Redesigning a minibinder against a universal stress protein

The target is a universal stress protein from Nocardioides.

Target sequence: MTILCAYIPGPLGQQVLDESVAEAQRRDTSLTVLNTTRGDTAVDEHFLSAEQADHLKSQLTDQGLEVTVRNHVAKGRISDEIVDQAQELAAELIVIGVRHRTPVGKFLLGSTAQEVILDATCPVLTVKTARQTT

Starting minibinder: EEKLLIIELDDNGRFLINPGDLKEEAFKKPFSEEEFLKLVKEQIPDFKLTDSRKVERKGKKYLILIVIYEGKEYLFIARIR

Backbone model:
Amino acid sequence: MTILCAYIPGPLGQQVLDESVAEAQRRDTSLTVLNTTRGDTAVDEHFLSAEQADHLKSQLTDQGLEVTVRNHVAKGRISDEIVDQAQELAAELIVIGVRHRTPVGKFLLGSTAQEVILDATCPVLTVKTARQTT
Amino acid sequence: EEKLLIIELDDNGRFLINPGDLKEEAFKKPFSEEEFLKLVKEQIPDFKLTDSRKVERKGKKYLILIVIYEGKEYLFIARIR
């Protein structure tokens, strides 16, 4: 079985990844890191390059994890891709990030996370990331 | 009889949501928005609402609330009419 981490490069994504690693270790299961972007721009700060993916895989493998890194451009909604990948992999858990409270009181649970929560066919662990907006 | 989903953050500030809870027949019965908010106030009368979102997926409407009560965060989810 595998845990599916919905990963975005950067410090917020690292918090989600760290929780996913901890869950994979606790459950003694493999980890699949899924980076999904829309692909409507060639330079997306959320896009995981092949070199970044290889480095991440090496890093996690050195920690003793059985890991796969997938980088996909979503053909439709990012949430649908996450749910579809989780079903294809028979994932036992999806781990996805939610933003910490913003100063203006905006909703912290983004549309992708909401859609995954409502549509997933396996448990979803949401990770509250510590971020302050400027 | 209608049922809402209440989820407390764990010690690490995480929410776990089981899809079975969303698929229970009691959860599928929609509230009015007024009924839902009334039930939330009855459960935790001095809560602080930090966020709310109406979500429509596949022809079904949901209301998701994030609240603070006694220093803890909760997620309330209900299907609505």

All structures and binding effects described here are predicted by computation, not measured.

The first design changes the binder with K23R, at a helix position where the lysine only grazes the target's T121. This is predicted to improve binding. The arginine lightly touches the target's A120 as well as T121, while the binder's F15 stops packing against target T126. Such faint contacts do little to explain the gain. The design becomes the baseline for comparison.

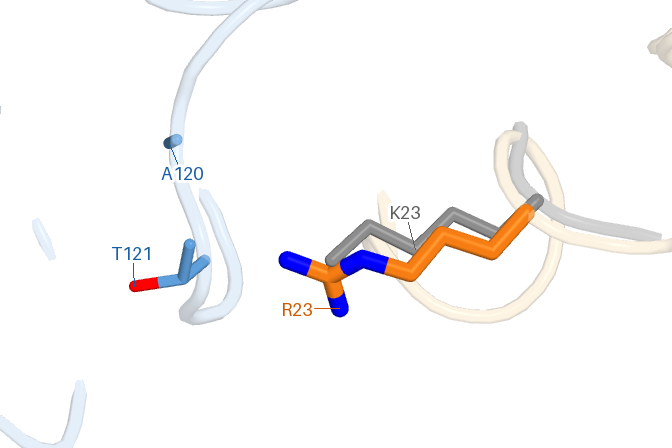
K23R beside target A120 and T121, with the old side chain gray, the new one orange and the target's residues blue. Each close-up shows one of several predicted models, with close polar atoms joined by dashes; the text goes by what most predictions agree on, which may be fewer bonds.

The second design combines R14K and P19L. The binder's R14, in a loop, forms salt bridges with the target's E19 and E23, and its helical P19 rests against target T121, C122 and P123. Predicted binding is much weaker, and both changes are discarded. Lysine keeps the bridge to E19 but loses E23, and leucine lies against the target's I117 and L118 instead. Arginine's broad charged group may span the glutamates better, though the displaced helix contact could matter as much.

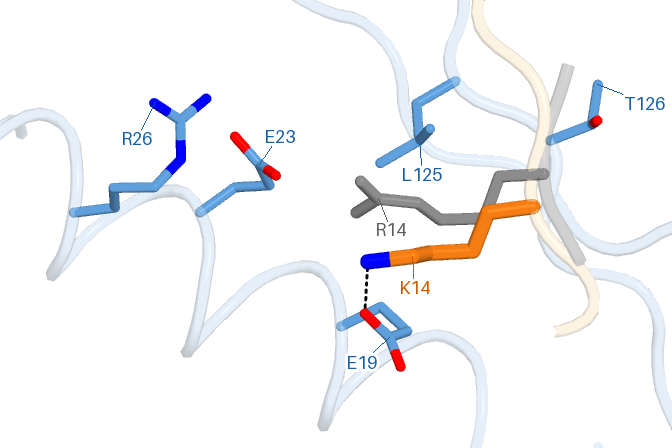
R14K with target E19, E23, R26 and L125.

Next come N12K and R57N. The binder's loop residue N12 has no lasting contact. Its R57, on the third strand, pairs with the target's D80, E115 and D119 and packs against L118, but lies near the positive R77. The design is expected to enhance affinity and becomes the baseline. Asparagine hydrogen-bonds to R77 and D119 and still meets L118, while the new lysine sits near the target's like-charged R26. A neutral group that both donates and accepts hydrogen bonds plausibly suits the mixed charges around position 57, although neither change is tested alone.

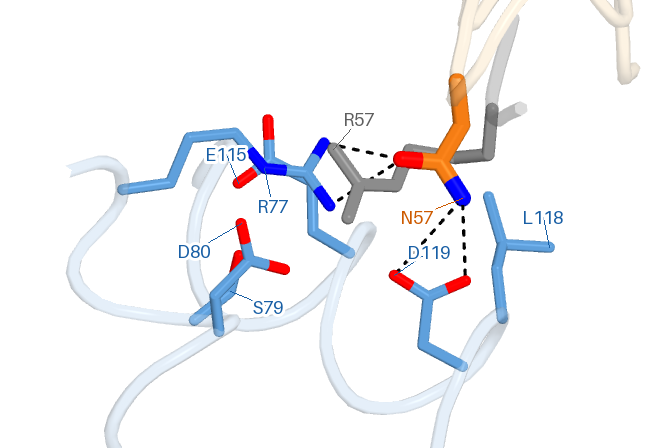
R57N among target R77, D80, E115, L118 and D119.

The fourth design carries T50L and I64F. The binder's T50 brushes the target's R101 and F107, and I64, on the fourth strand, packs against target L109 and Q114. The pair is computed to be favorable and is kept. Leucine makes no persistent contact, whereas phenylalanine adds the target's I117 and L118 to the earlier partners. The larger ring probably covers this mostly hydrophobic patch more fully.

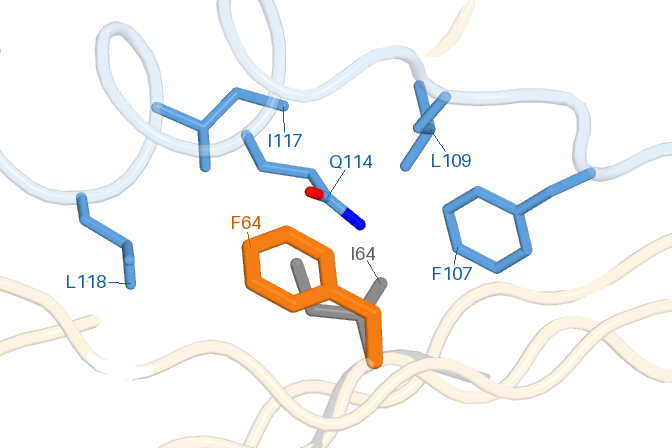
I64F with target L109, Q114, I117 and L118.

The fifth design makes the changes L9A, V55I and Y62W. The binder's L9 has no regular partner, while its strand residues V55 and Y62 lie against the target's Q114 and L118, respectively. The result is a better predicted binder, and all three changes join the baseline. Isoleucine reaches target S111 and E115 as well as Q114, tryptophan stays on L118, and alanine makes no steady contact. The binder's K12 also gains a salt bridge to target E19. Fuller coverage of the target helix may help, but the credit cannot be divided.

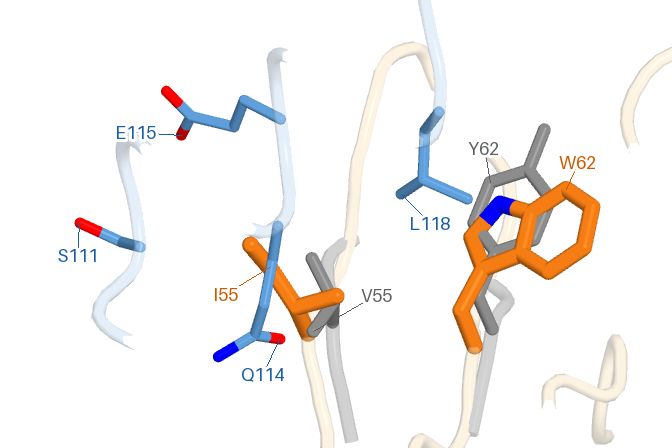
V55I and Y62W against target S111, Q114, E115 and L118.

F15Q and F64K follow. The binder's F15, on the second strand, hydrogen-bonds through its backbone to target T126, and F64 covers target L109, Q114, I117 and L118. These changes are predicted to impair binding severely and are dropped. The complex has no reliable predicted arrangement, so new contacts cannot be assigned. Burying a charge in the hydrophobic patch is a likely cost, and losing the ring at 15 might also unsettle the binder's strand.

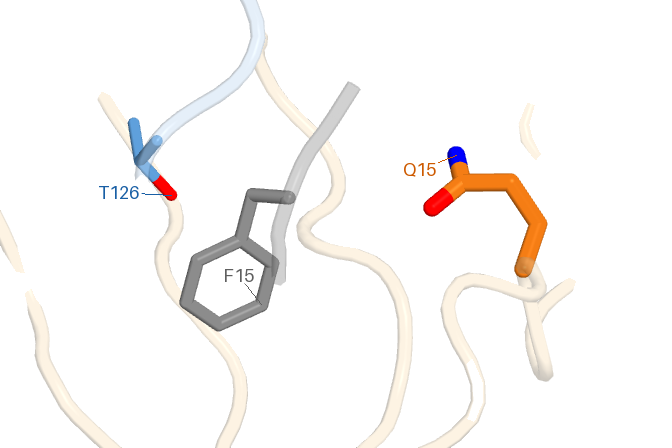
F15Q near target T126, with the variant superimposed on the baseline's pose.

The seventh design introduces P19D, K54Y and I66M. The binder's P19 sits on target T121, C122 and P123, K54 has no stable contact, and I66 packs against target L109. The design is a poorer predicted binder and is set aside. Aspartate loses P123, tyrosine finds no partner, and methionine stays on L109. Leucine at 19 also lost P123, which suggests that proline fits this spot particularly well, though both replacements come with other changes.

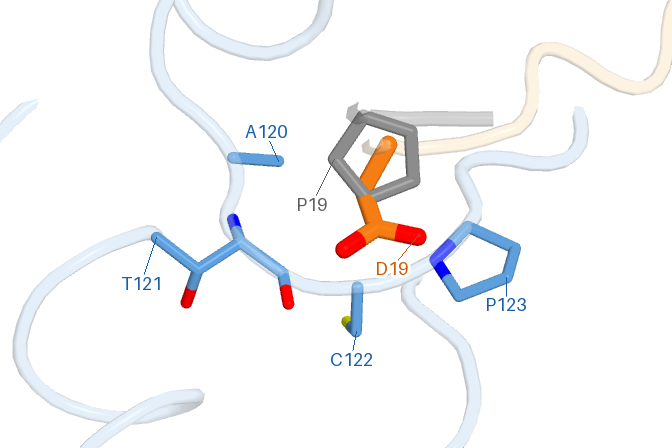
P19D beside target T121, C122 and P123.

The eighth design pairs K54Q, at that same noncontacting lysine, with F64M, at the binder's ring over target L109, Q114, I117 and L118. It is expected to reduce affinity, so the baseline stands. Glutamine just reaches the target's Q114, and methionine keeps the ring's partners except I117. Isoleucine at 64 also missed I117, so reaching it may be the advantage of phenylalanine. A cost from K54Q cannot be excluded.

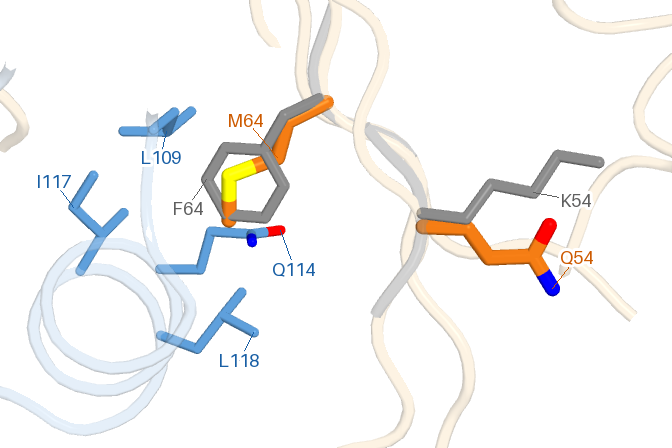
F64M and K54Q with target L109, Q114, I117 and L118.

The ninth change, N57I, replaces the binder's asparagine that hydrogen-bonds to target R77 and D119. It is computed to be unfavorable and is not retained. Isoleucine packs against the target's E115 and L118 but cannot form those bonds, and the binder's neighboring K58 stops packing on D119. Nonpolar contact here apparently does not repay the lost polar interactions.

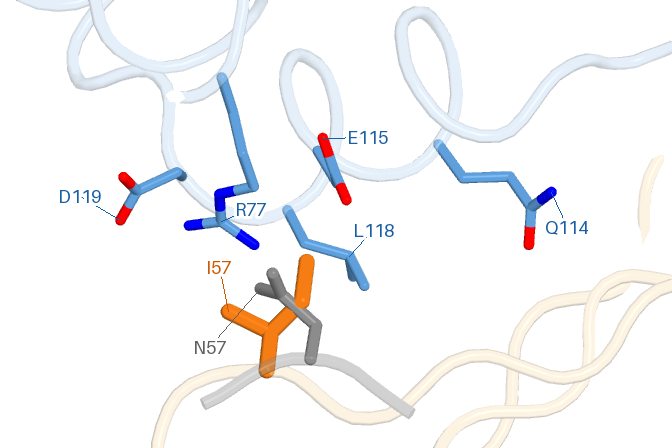
N57I with target R77, E115, L118 and D119.

The tenth design combines R14V and D51L. The binder's R14 bridges target E19 and E23 and touches L125, while D51, on the third strand, lies against target F107 and L108. Predicted binding is far weaker, and neither change is kept. Valine retains only L125. Leucine adds the target's L109, which the binder's I66 no longer contacts. Both designs that replace R14 lose the E23 bridge and fare much worse in prediction, implicating the arginine without isolating it.

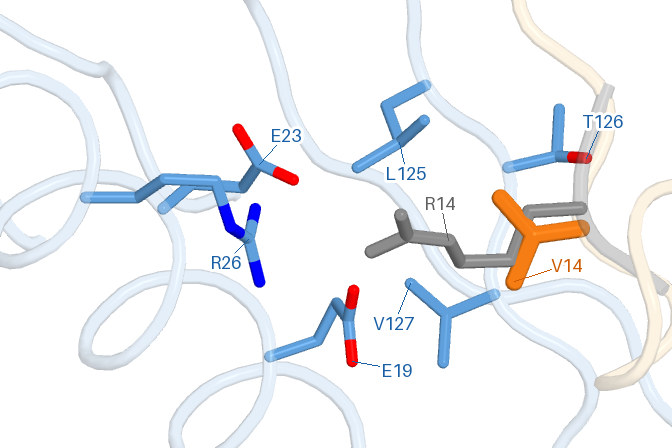
R14V with target E19, E23 and L125.

K12I comes next, at the binder's loop lysine that pairs with target E19. It is predicted to impair binding, and the lysine stays. Isoleucine makes only glancing contact with E19. The lost salt bridge may contribute, or a branched hydrophobic side chain may simply be ill suited to a loop beside charged residues.

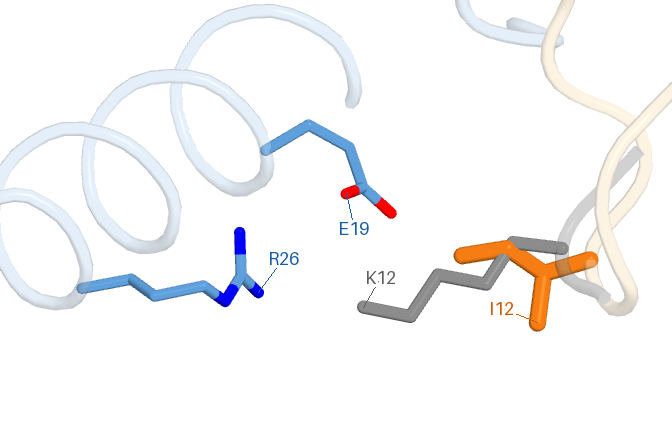
K12I near target E19 and R26.

The twelfth design has R53Y and N57L. The binder's R53, on the third strand, packs against target L108 near the like-charged R101, and N57 hydrogen-bonds to target R77 and D119. Predicted binding is about the same, and the baseline is unchanged. Tyrosine hydrogen-bonds to the target backbone at F107 and L109 and packs against L109 and Q114. Leucine, like isoleucine before it, trades hydrogen bonds for packing on target E115 and L118. A gain at 53 may offset a loss at 57, but this is not tested separately.

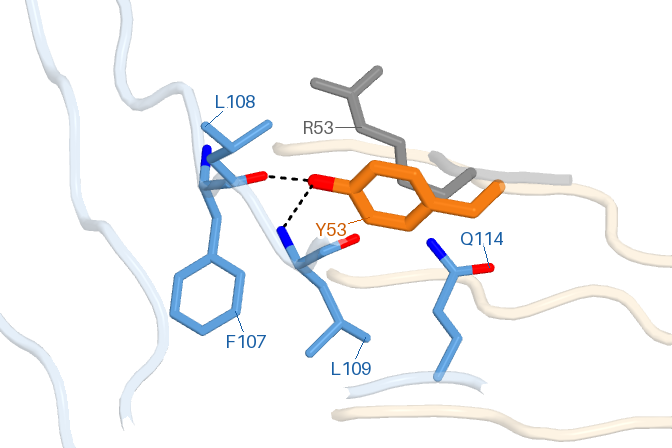
R53Y with target F107, L108, L109 and Q114.

The thirteenth design tries K58L and L75M. The binder's loop residue K58 forms a salt bridge with target D119 but is also close to R77, and L75 only skims target L109. Expected affinity hardly moves, and the changes are not adopted. Leucine scarcely meets D119, and methionine remains at the fringe of L109. Removing an attraction and a repulsion together may leave little net effect.

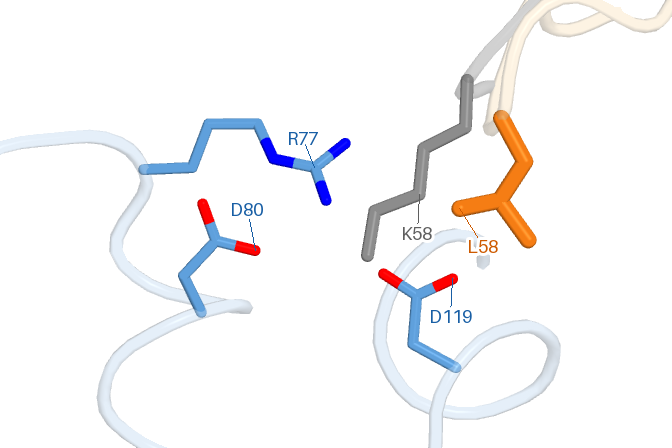
K58L near target R77, D80 and D119.

R53K then alters the binder's arginine that lies on target L108 near R101. The variant is a poorer predicted binder and is discarded. Lysine loses L108 and touches the target's L109 and Q114 only lightly. Since the charge is preserved, and tyrosine is tolerated alongside N57L, this position probably benefits from a large, flat group that packs against the target loop.

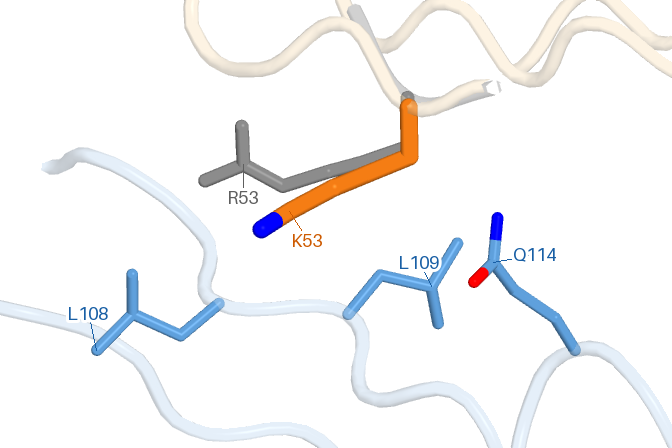
R53K with target L108, L109 and Q114.

The fifteenth design makes K12E and G13N in a binder loop, where K12 pairs with target E19 and G13 grazes target K128. The pair is computed to be roughly neutral and is not carried forward. Glutamate now sits near the like-charged E19, and asparagine still just touches K128. Unless G13N compensates, the salt bridge is dispensable, and the earlier cost of isoleucine more likely reflects a preference for a polar residue at 12.

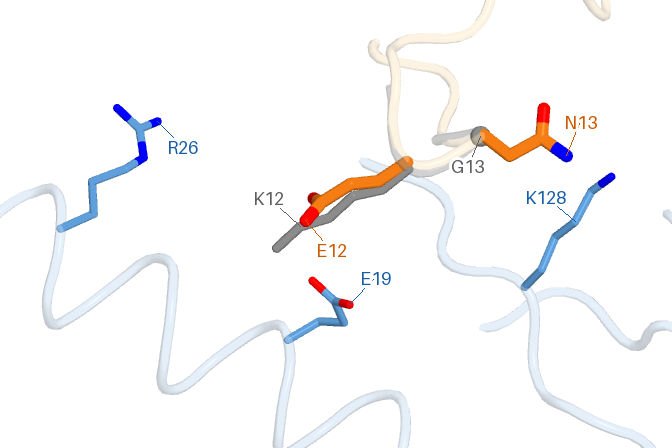
K12E and G13N with target E19, R26 and K128.

L16K replaces the binder's second-strand leucine that packs against target L125. Predicted binding is essentially unchanged, and the baseline stays. Lysine lies against the target's P123 and near the positive R27. Its long hydrocarbon stem may supply enough packing to stand in for leucine.

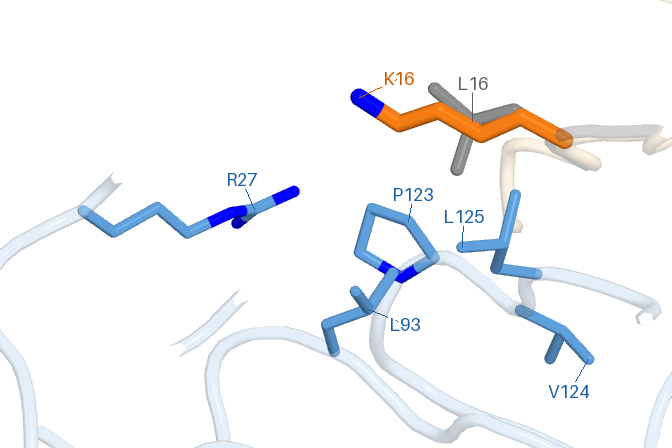
L16K with target R27, P123 and L125.

The best design overall is the fifth, a far better predicted binder than the start, with a confidently modelled interface. It carries L9A, N12K, K23R, T50L, V55I, R57N, Y62W and I64F.

Final sequence: EEKLLIIEADDKGRFLINPGDLREEAFKKPFSEEEFLKLVKEQIPDFKLLDSRKIENKGKKWLFLIVIYEGKEYLFIARIR

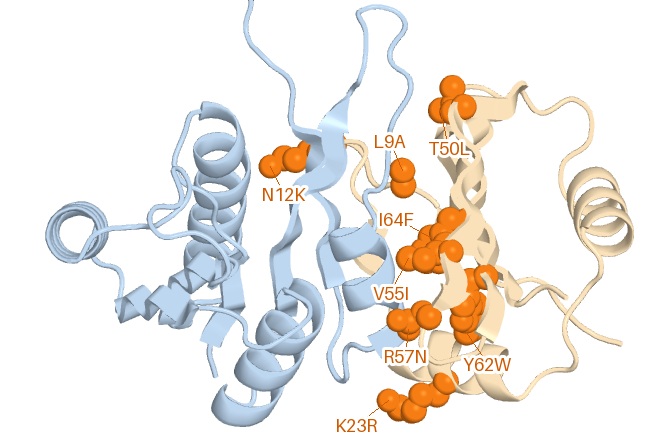
The final complex, with the target pale blue, the binder pale orange and the side chains that differ from the start shown as orange spheres.

For this target, the predictions favor a binder whose F15 and I17 pair backbone to backbone with the target strand at T126 and V124. Beside that pairing, they favor arginine at binder position 14 for the target's E19 and E23, and proline at 19 against target T121 to P123. The target surface formed by L109, Q114, I117 and L118 is best served by bulky hydrophobic residues, with phenylalanine at binder position 64 flanked by I55, W62 and I66. At the edges, the predictions favor asparagine at 57 for the target's R77 and D119, a large flat side chain at 53, and a polar one at 12. Binder positions 16 and 58 appear more tolerant. The changes to avoid are replacing R14 or P19, putting a charged or smaller residue at 64, lysine at 53, and isoleucine at 12 or 57, bearing in mind that the evidence for 14, 19 and 64 comes from combined changes.